Editing a minibinder against Lactobacillus signal peptidase I

The starting design was a three-helix minibinder of 67 residues, set against a largely hydrophobic surface of Lactobacillus signal peptidase I. Every structure and outcome here was computed, and none was checked by experiment.

Target sequence: MALFYLLFTFILSNDVVSGISMQPNFEDRDRVISVKHTEVKRNDIVILKAPHRALYIKRVIGMPGDRIKFKNDVLYINNQKTAEPYLTEGKRLYANGALYTSDFTLDKLQVTHGIAKVPQDSYFVMGDHRNVSRDSREIGYVSKDKIIGVVKLRYWPLQKITTY

Starting binder: MELTEEEYMDLFVNYMMNDVLAEETAGFSEEEKEQARERLRKLFKILVDNLGDPKEAFEIAEKIFAQ

Predicted structure:
Amino acid sequence: MALFYLLFTFILSNDVVSGISMQPNFEDRDRVISVKHTEVKRNDIVILKAPHRALYIKRVIGMPGDRIKFKNDVLYINNQKTAEPYLTEGKRLYANGALYTSDFTLDKLQVTHGIAKVPQDSYFVMGDHRNVSRDSREIGYVSKDKIIGVVKLRYWPLQKITTY
Amino acid sequence: MELTEEEYMDLFVNYMMNDVLAEETAGFSEEEKEQARERLRKLFKILVDNLGDPKEAFEIAEKIFAQ
Repeated sequence: MALFYLLFTFILSNDVVSGISMQPNFEDRDRVISVKHTEVKRNDIVILKAPHRALYIKRVIGMPGDRIKFKNDVLYINNQKTAEPYLTEGKRLYANGALYTSDFTLDKLQVTHGIAKVPQDSYFVMGDHRNVSRDSREIGYVSKDKIIGVVKLRYWPLQKITTY
Repeated sequence: MELTEEEYMDLFVNYMMNDVLAEETAGFSEEEKEQARERLRKLFKILVDNLGDPKEAFEIAEKIFAQ
């Protein structure tokens, strides 16, 4: 029925991944289903609105209130060393002996304007393809209203069906 | 009038193969097509587990994947 159809397009989104910022975990042209209007958690993969009507797919690294530092390819969240197992293959493929994630703290990024904690209505997001991704390191904190949905399923290609 | 879960699964698999993924699978061998169908059966089970009963899972899939 029409109401049932409208409800599901309000809750679910079918999207095609564009670009290489989440390689090797997501490839260009992968097809995903996202859940709209749901709680965003650390390490969730999100579809978000970016400038110029662009849509990005990124991973949530910073939750509201977090302090974040990268030093020598190590992530620290609130001064706690934090593992990034989702980067293992990408480091092997793309780092080429260099830092995969350049060193920074939140307050020292130009785009955060000296704000050292992720704001309460925002996230800090990064692509898994760390040395090519354009993400919060260049566009700043992403407000909650820019999050379209949380990726829950990749259904294409069929040999890579994955839930998140 | 009530279809079984397996009957909805078959409808889903046929819909995905013949409509949503028709171009992507057109060049597949019969072996590759059967592998695709098996993967789609697993996908349907995931949808049932997360979206509700088999009828709802099929109806949702018909709406969402038709893009």

The binder's first helix lay against target Tyr155, Trp156 and Leu158 and made a salt bridge to Arg31. Its second followed the target's C-terminal stretch from Leu153 to Thr163, and its third met target Phe4, Phe8, Leu12, Asn14, Ile33 and Tyr155. Each variant was made from the best design so far, the incumbent. All edits are to the binder.

1. When the binder underwent Leu51Phe/Phe65Arg, its complex was predicted to form less readily. Phe51 settled against target Leu12, but Arg65 kept neither of the phenylalanine's contacts with target Ile33 and Tyr155. Binder Ile64 also lost its backbone hydrogen bond to target Asn14. A charge probably suited that hydrophobic patch poorly, though the edits were not separated.

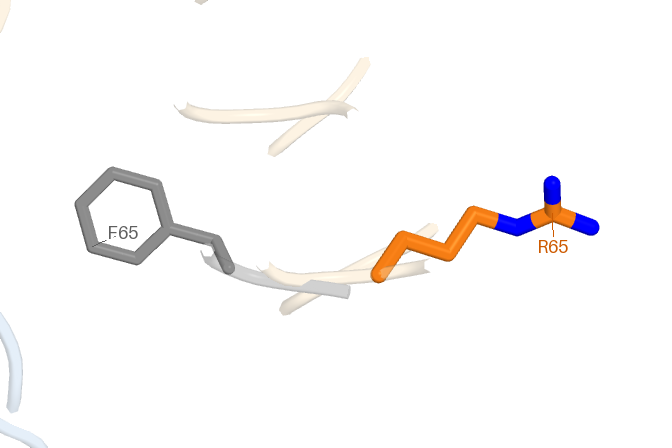
Phe65Arg, with the old binder laid onto the new pose, the old side chain gray and the new one orange; target residues, blue in these close-ups, are too distant to be drawn here. The close-ups each come from a single predicted structure, whose polar contacts are dashed; the text counts only contacts that most of the models share.

2. The way I read the prediction, Leu21Ala was a large loss for binding. Leu21, on the first helix, had rested against target Trp156 and Leu158, and with alanine no reliable pose emerged. A methyl group was presumably too short to cover those two bulky side chains.

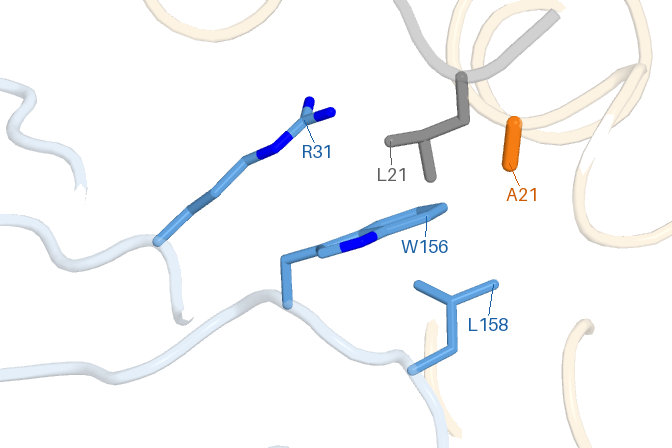
Leu21Ala, with target Arg31, Trp156 and Leu158.

3. In simulations, Glu59Asp/Gln67Arg was predicted to bind about as favorably as the incumbent. Glu59 had only grazed target Phe4, while the terminal Gln67 had leaned on target Asn14. Neither replacement held a lasting contact, which suggested that those contacts had contributed little. The starting design stayed.

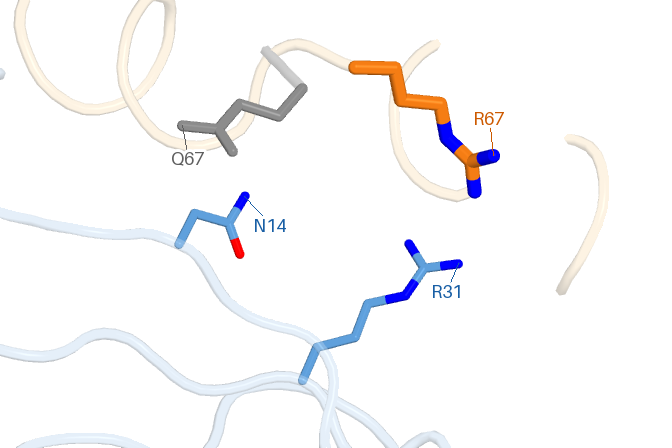
Gln67Arg, with target Asn14 and Arg31.

4. With Arg39Phe/Lys63Glu/Ile64Lys, the complex was predicted to form far less readily. Arg39 had lain against target Leu158 and Gln159, Lys63 had brushed target Tyr5, and Ile64 had packed against target Phe8 and Leu12. The variant could not be placed with confidence. Lysine among those nonpolar residues was one plausible cause, but any of the edits could have contributed.

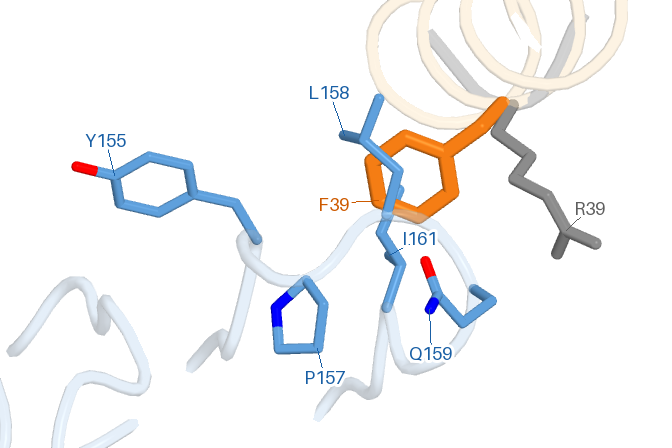
Arg39Phe, with the variant laid onto the earlier pose, near target Leu158, Gln159 and Ile161.

5. Ile64Lys/Phe65Tyr was, as I saw it, a heavy predicted loss. No dependable pose was found. The pair put a charge where isoleucine had met target Phe8 and Leu12, and added a hydroxyl to the ring that had met target Ile33 and Tyr155. Burying either group costs energy unless it finds a polar partner.

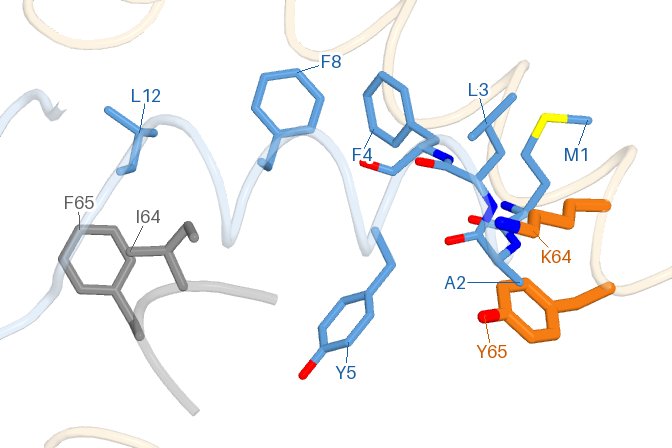
Phe65Tyr and Ile64Lys, with the variant laid onto the earlier pose, near target Phe4, Phe8 and Leu12.

6. The Arg39Tyr/Glu56Lys variant was computed to bind much less favorably than the incumbent, and its pose was uncertain. A rigid ring replaced the flexible arginine beside target Leu158 and Gln159, and the charge reversed at a position that had hardly reached target Phe4. The ring seemed the likelier culprit, given the closer contact there.

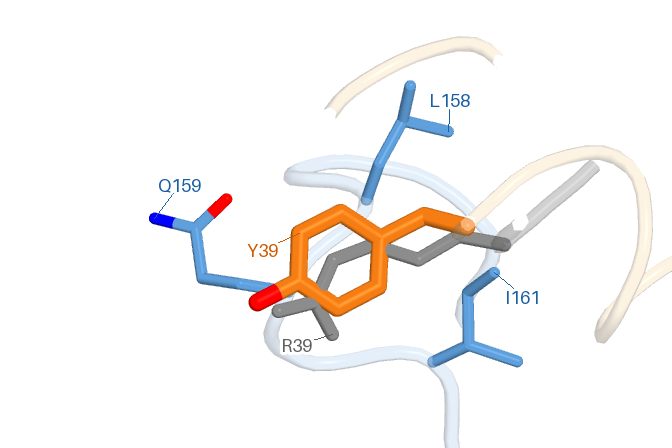
Arg39Tyr, with target Leu158, Gln159 and Ile161.

7. When the binder underwent Arg39Leu alone, the complex was expected to form less readily. Leucine touched the same target residues, Leu158 and Gln159, so the contacts did not explain the drop. My inference was that this second-helix position preferred a polar end group.

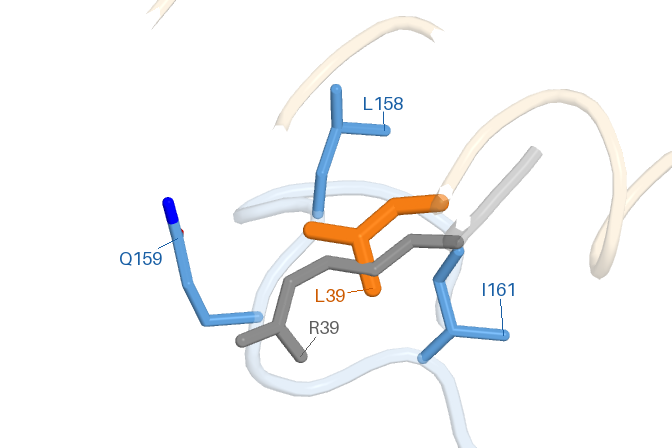
Arg39Leu, with target Leu158, Gln159 and Ile161.

8. I read Met16Phe as a large loss for predicted binding. Met16, on the first helix, had packed against target Tyr155, and the phenylalanine variant had no trustworthy pose. Methionine is slender and flexible, and it may have fitted a space that a stiff ring could not.

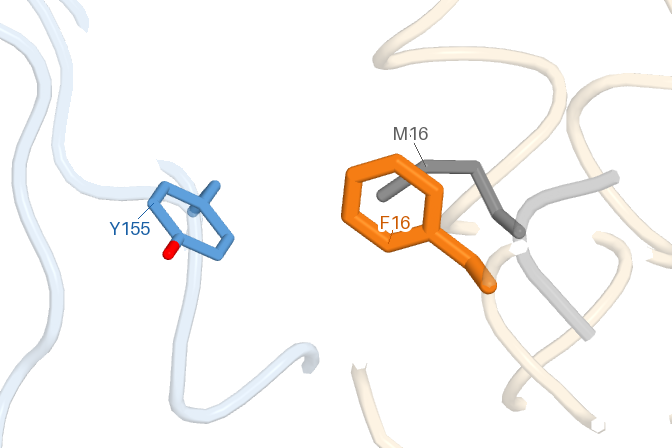
Met16Phe, with target Tyr155.

9. In simulations, Met16Leu/Ile64Lys was predicted to bind far less favorably than the incumbent. No convincing pose remained after a branched side chain was placed by target Tyr155 and a charge by target Phe8 and Leu12. Lys64 again accompanied a steep decline, so leucine at 16 could not be judged separately.

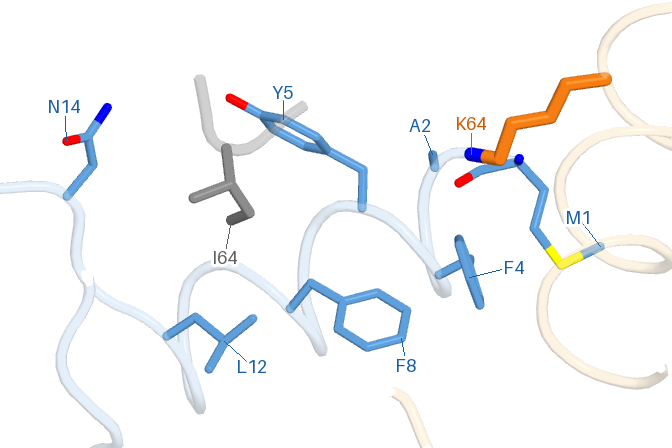
Ile64Lys, with the variant laid onto the earlier pose, near target Phe8, Leu12 and Asn14.

10. With Phe65Met, the complex was predicted to form less readily. Methionine still reached target Ile33 and Tyr155, so keeping a hydrophobic contact was not enough. The broad, flat ring probably covered that patch better than a flexible chain did.

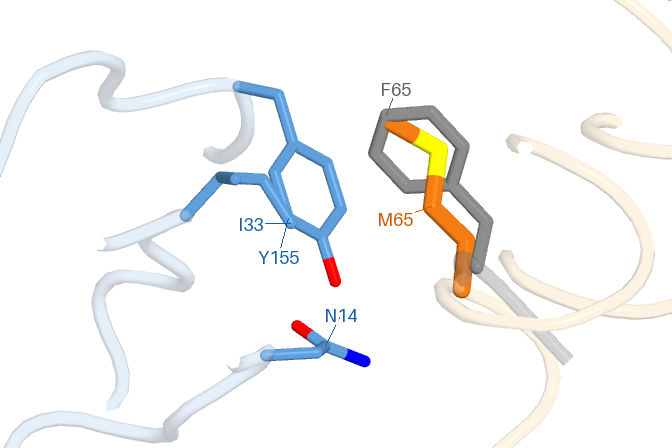
Phe65Met, with target Asn14, Ile33 and Tyr155.

11. To my eye, Glu24Phe/Arg37Lys/Ile60Glu was a severe loss for modelled binding, with no reliable pose. It removed the acid that had paired with target Arg31 and lain against Trp156, and put a new acid where Ile60 had met target Phe4 and Phe8. Either mismatch could have been responsible. Arg37 had made no stable contact.

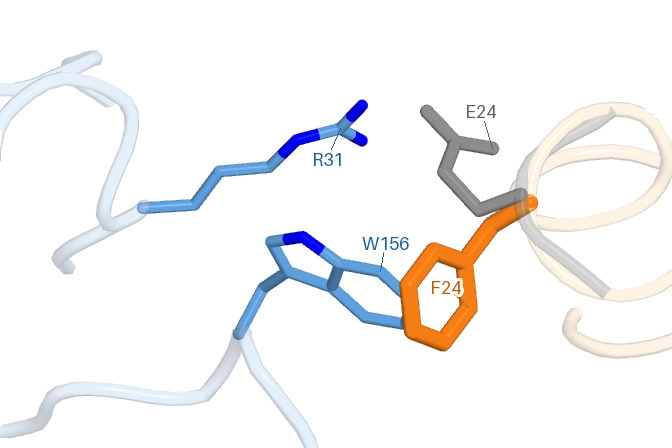
Glu24Phe, with the variant laid onto the earlier pose, near target Arg31 and Trp156.

12. The Gln67His variant was computed to bind about as favorably as the incumbent. Histidine only skimmed target Asn14, where glutamine had packed against it. The binder's last residue again looked tolerant, and the edit was not kept.

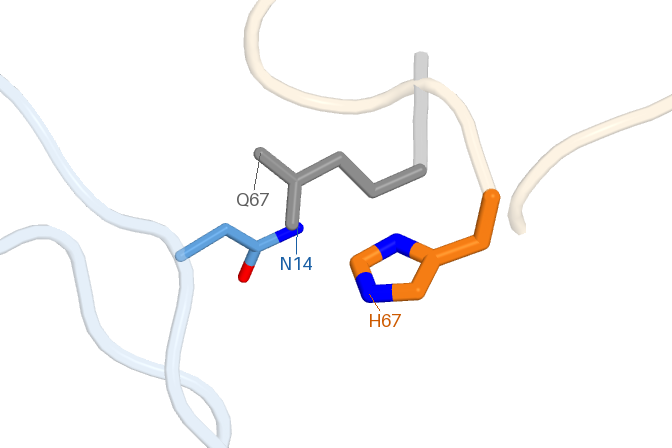
Gln67His, with target Asn14.

13. When the binder underwent Ile64Val, the complex was predicted to form more readily, and this became the incumbent. Valine kept the packing on target Phe8 and Leu12 and the backbone hydrogen bond to target Asn14, while binder Glu56 gained contact with Phe8. Shedding one carbon while staying nonpolar may have let the third helix seat better.

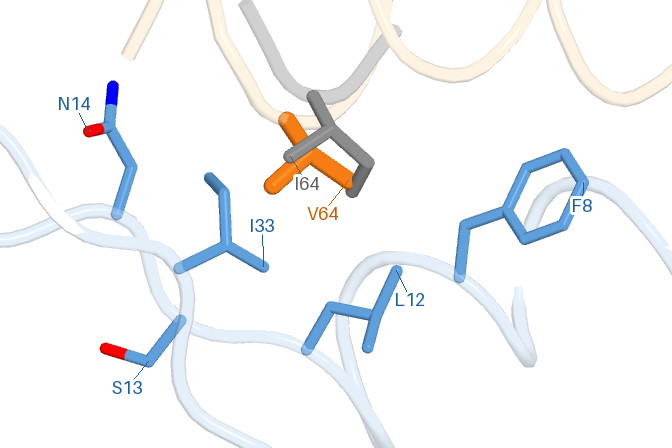
Ile64Val, with target Phe8, Leu12 and Asn14.

14. The way I saw it, Arg39Gly/Leu43Lys/Ala66Leu was a major predicted loss. The pose became uncertain. Glycine removed the side chain beside target Leu158 and Gln159 and tends to loosen helices, while lysine brought a charge to target Leu153 and Ile161. Ala66 had scarcely met target Asn14. The blame could not be divided.

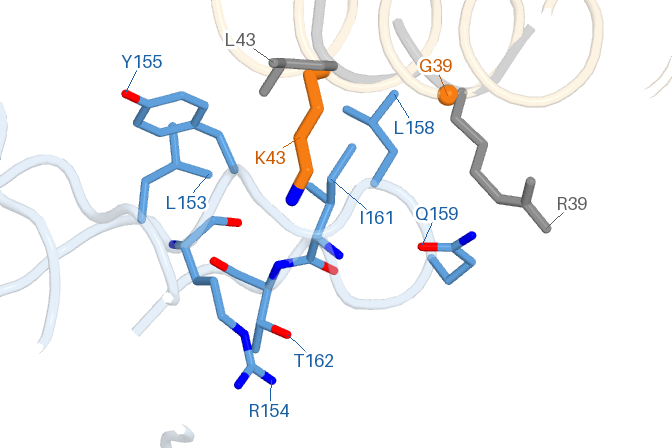
Leu43Lys and Arg39Gly, with the variant laid onto the earlier pose, near target Leu153, Leu158, Gln159 and Ile161.

15. In simulations, Asn14Asp/Phe28Tyr/Arg39Asp was predicted to bind more favorably than the incumbent, and all three edits were carried forward. Binder Asp14 made no lasting contact, Tyr28 in the loop grazed target Trp156 and Gln159, and Asp39 kept Leu158 but let go of Gln159. Binder Glu56 and Val64 both left target Phe8, and a backbone hydrogen bond from binder Val20 to target Arg31 disappeared. The contacts did not account for the gain, although 39 had stayed polar.

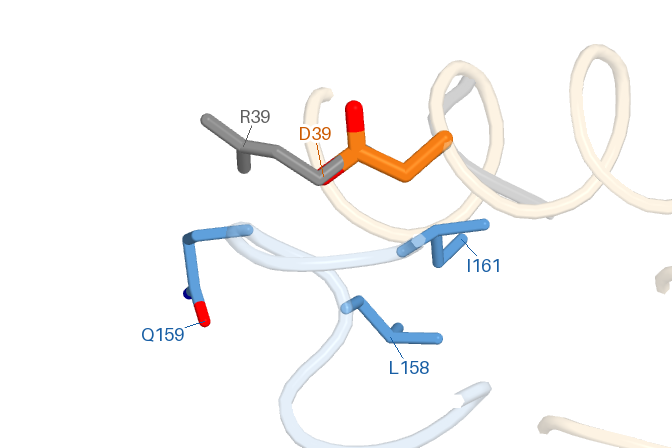
Arg39Asp, with target Leu158, Gln159 and Ile161.

16. With Glu62Gln/Lys63Ala, the complex was expected to form more readily, giving a new incumbent. Position 62 stayed clear of the target. Lys63 had lain against target Tyr5, whereas alanine met target Leu6. Binder Val20 regained its hydrogen bond to target Arg31 and Gln67 reached target Thr9, while Val64 lost its bond to target Asn14. A small nonpolar residue may have suited the target's helix, but neither edit was tried alone.

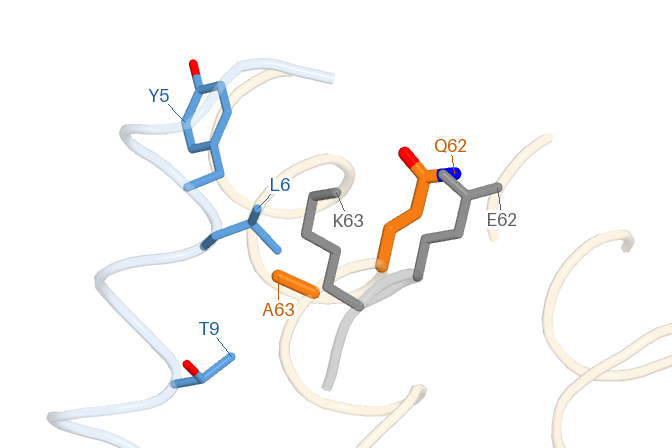
Lys63Ala and Glu62Gln, with target Tyr5, Leu6 and Thr9.

17. I took Ser29Thr/Asp39Phe to be a large loss for predicted binding. Position 29, in the loop, stayed out of contact. Phe39 touched target Gln159 as well as Leu158, but binder Ala63 shifted from target Leu6 to Tyr5, and the Val20 hydrogen bond gave way as the Val64 one returned. The result fitted a preference for polarity at 39, without isolating it.

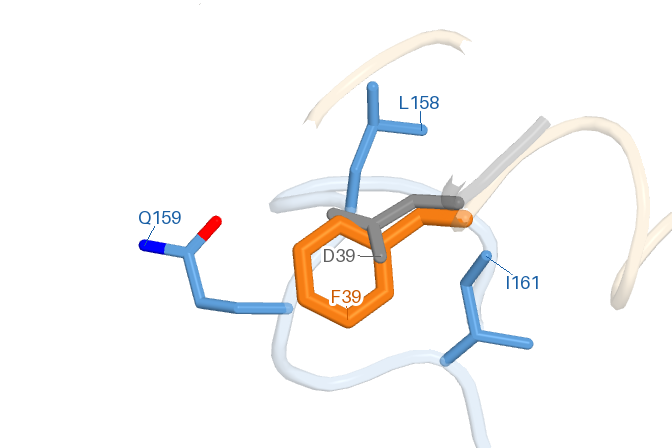
Asp39Phe, with target Leu158, Gln159 and Ile161.

18. The Ala36Val/Leu40Glu/Leu51Phe variant was computed to bind far less favorably than the incumbent and had no dependable pose. Leu40 had packed against target Leu158, so an acid there was my main suspect. The other edits added bulk where Ala36 had skimmed target Leu158 and Leu51 had skimmed target Leu12.

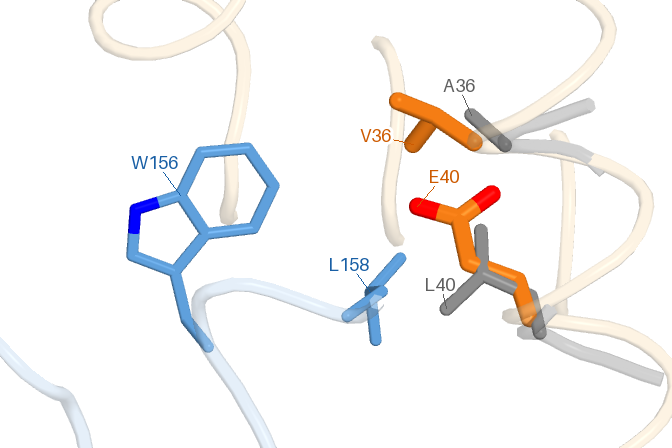
Leu40Glu and Ala36Val, with target Trp156 and Leu158.

The best design overall was variant 16, carrying Asn14Asp/Phe28Tyr/Arg39Asp/Glu62Gln/Lys63Ala/Ile64Val. It was predicted to bind far better than the start, with a confidently modelled interface.

Final binder: MELTEEEYMDLFVDYMMNDVLAEETAGYSEEEKEQAREDLRKLFKILVDNLGDPKEAFEIAQAVFAQ

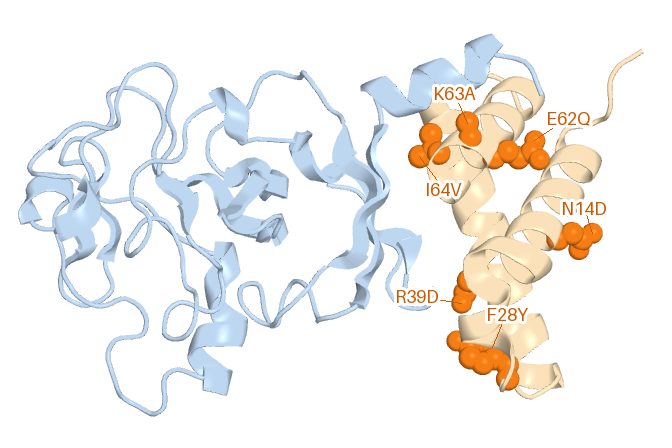
The final complex, with the target pale blue, the binder pale orange and side chains that differ from the start as orange spheres.

The predictions favored a binder that covered this target's hydrophobic residues with closely fitted side chains. Single edits supported Leu21 against target Trp156 and Leu158, flexible Met16 against target Tyr155, aromatic Phe65 against target Ile33 and Tyr155, and compact Val64 against target Phe8 and Leu12. Combined edits suggested keeping binder Leu40, Leu43 and Ile60 nonpolar, and Glu24 acidic opposite target Arg31. Position 39 did best with a charged side chain, alanine at 63 was part of a gain, and 67 was tolerant.

The predictions disfavored shrinking 21 to alanine, a ring at 16, losing the ring at 65, and hydrophobic or aromatic residues at 39. Every variant that put a charge at 40, 43, 60, 64 or 65 also fared worse, though always alongside other edits.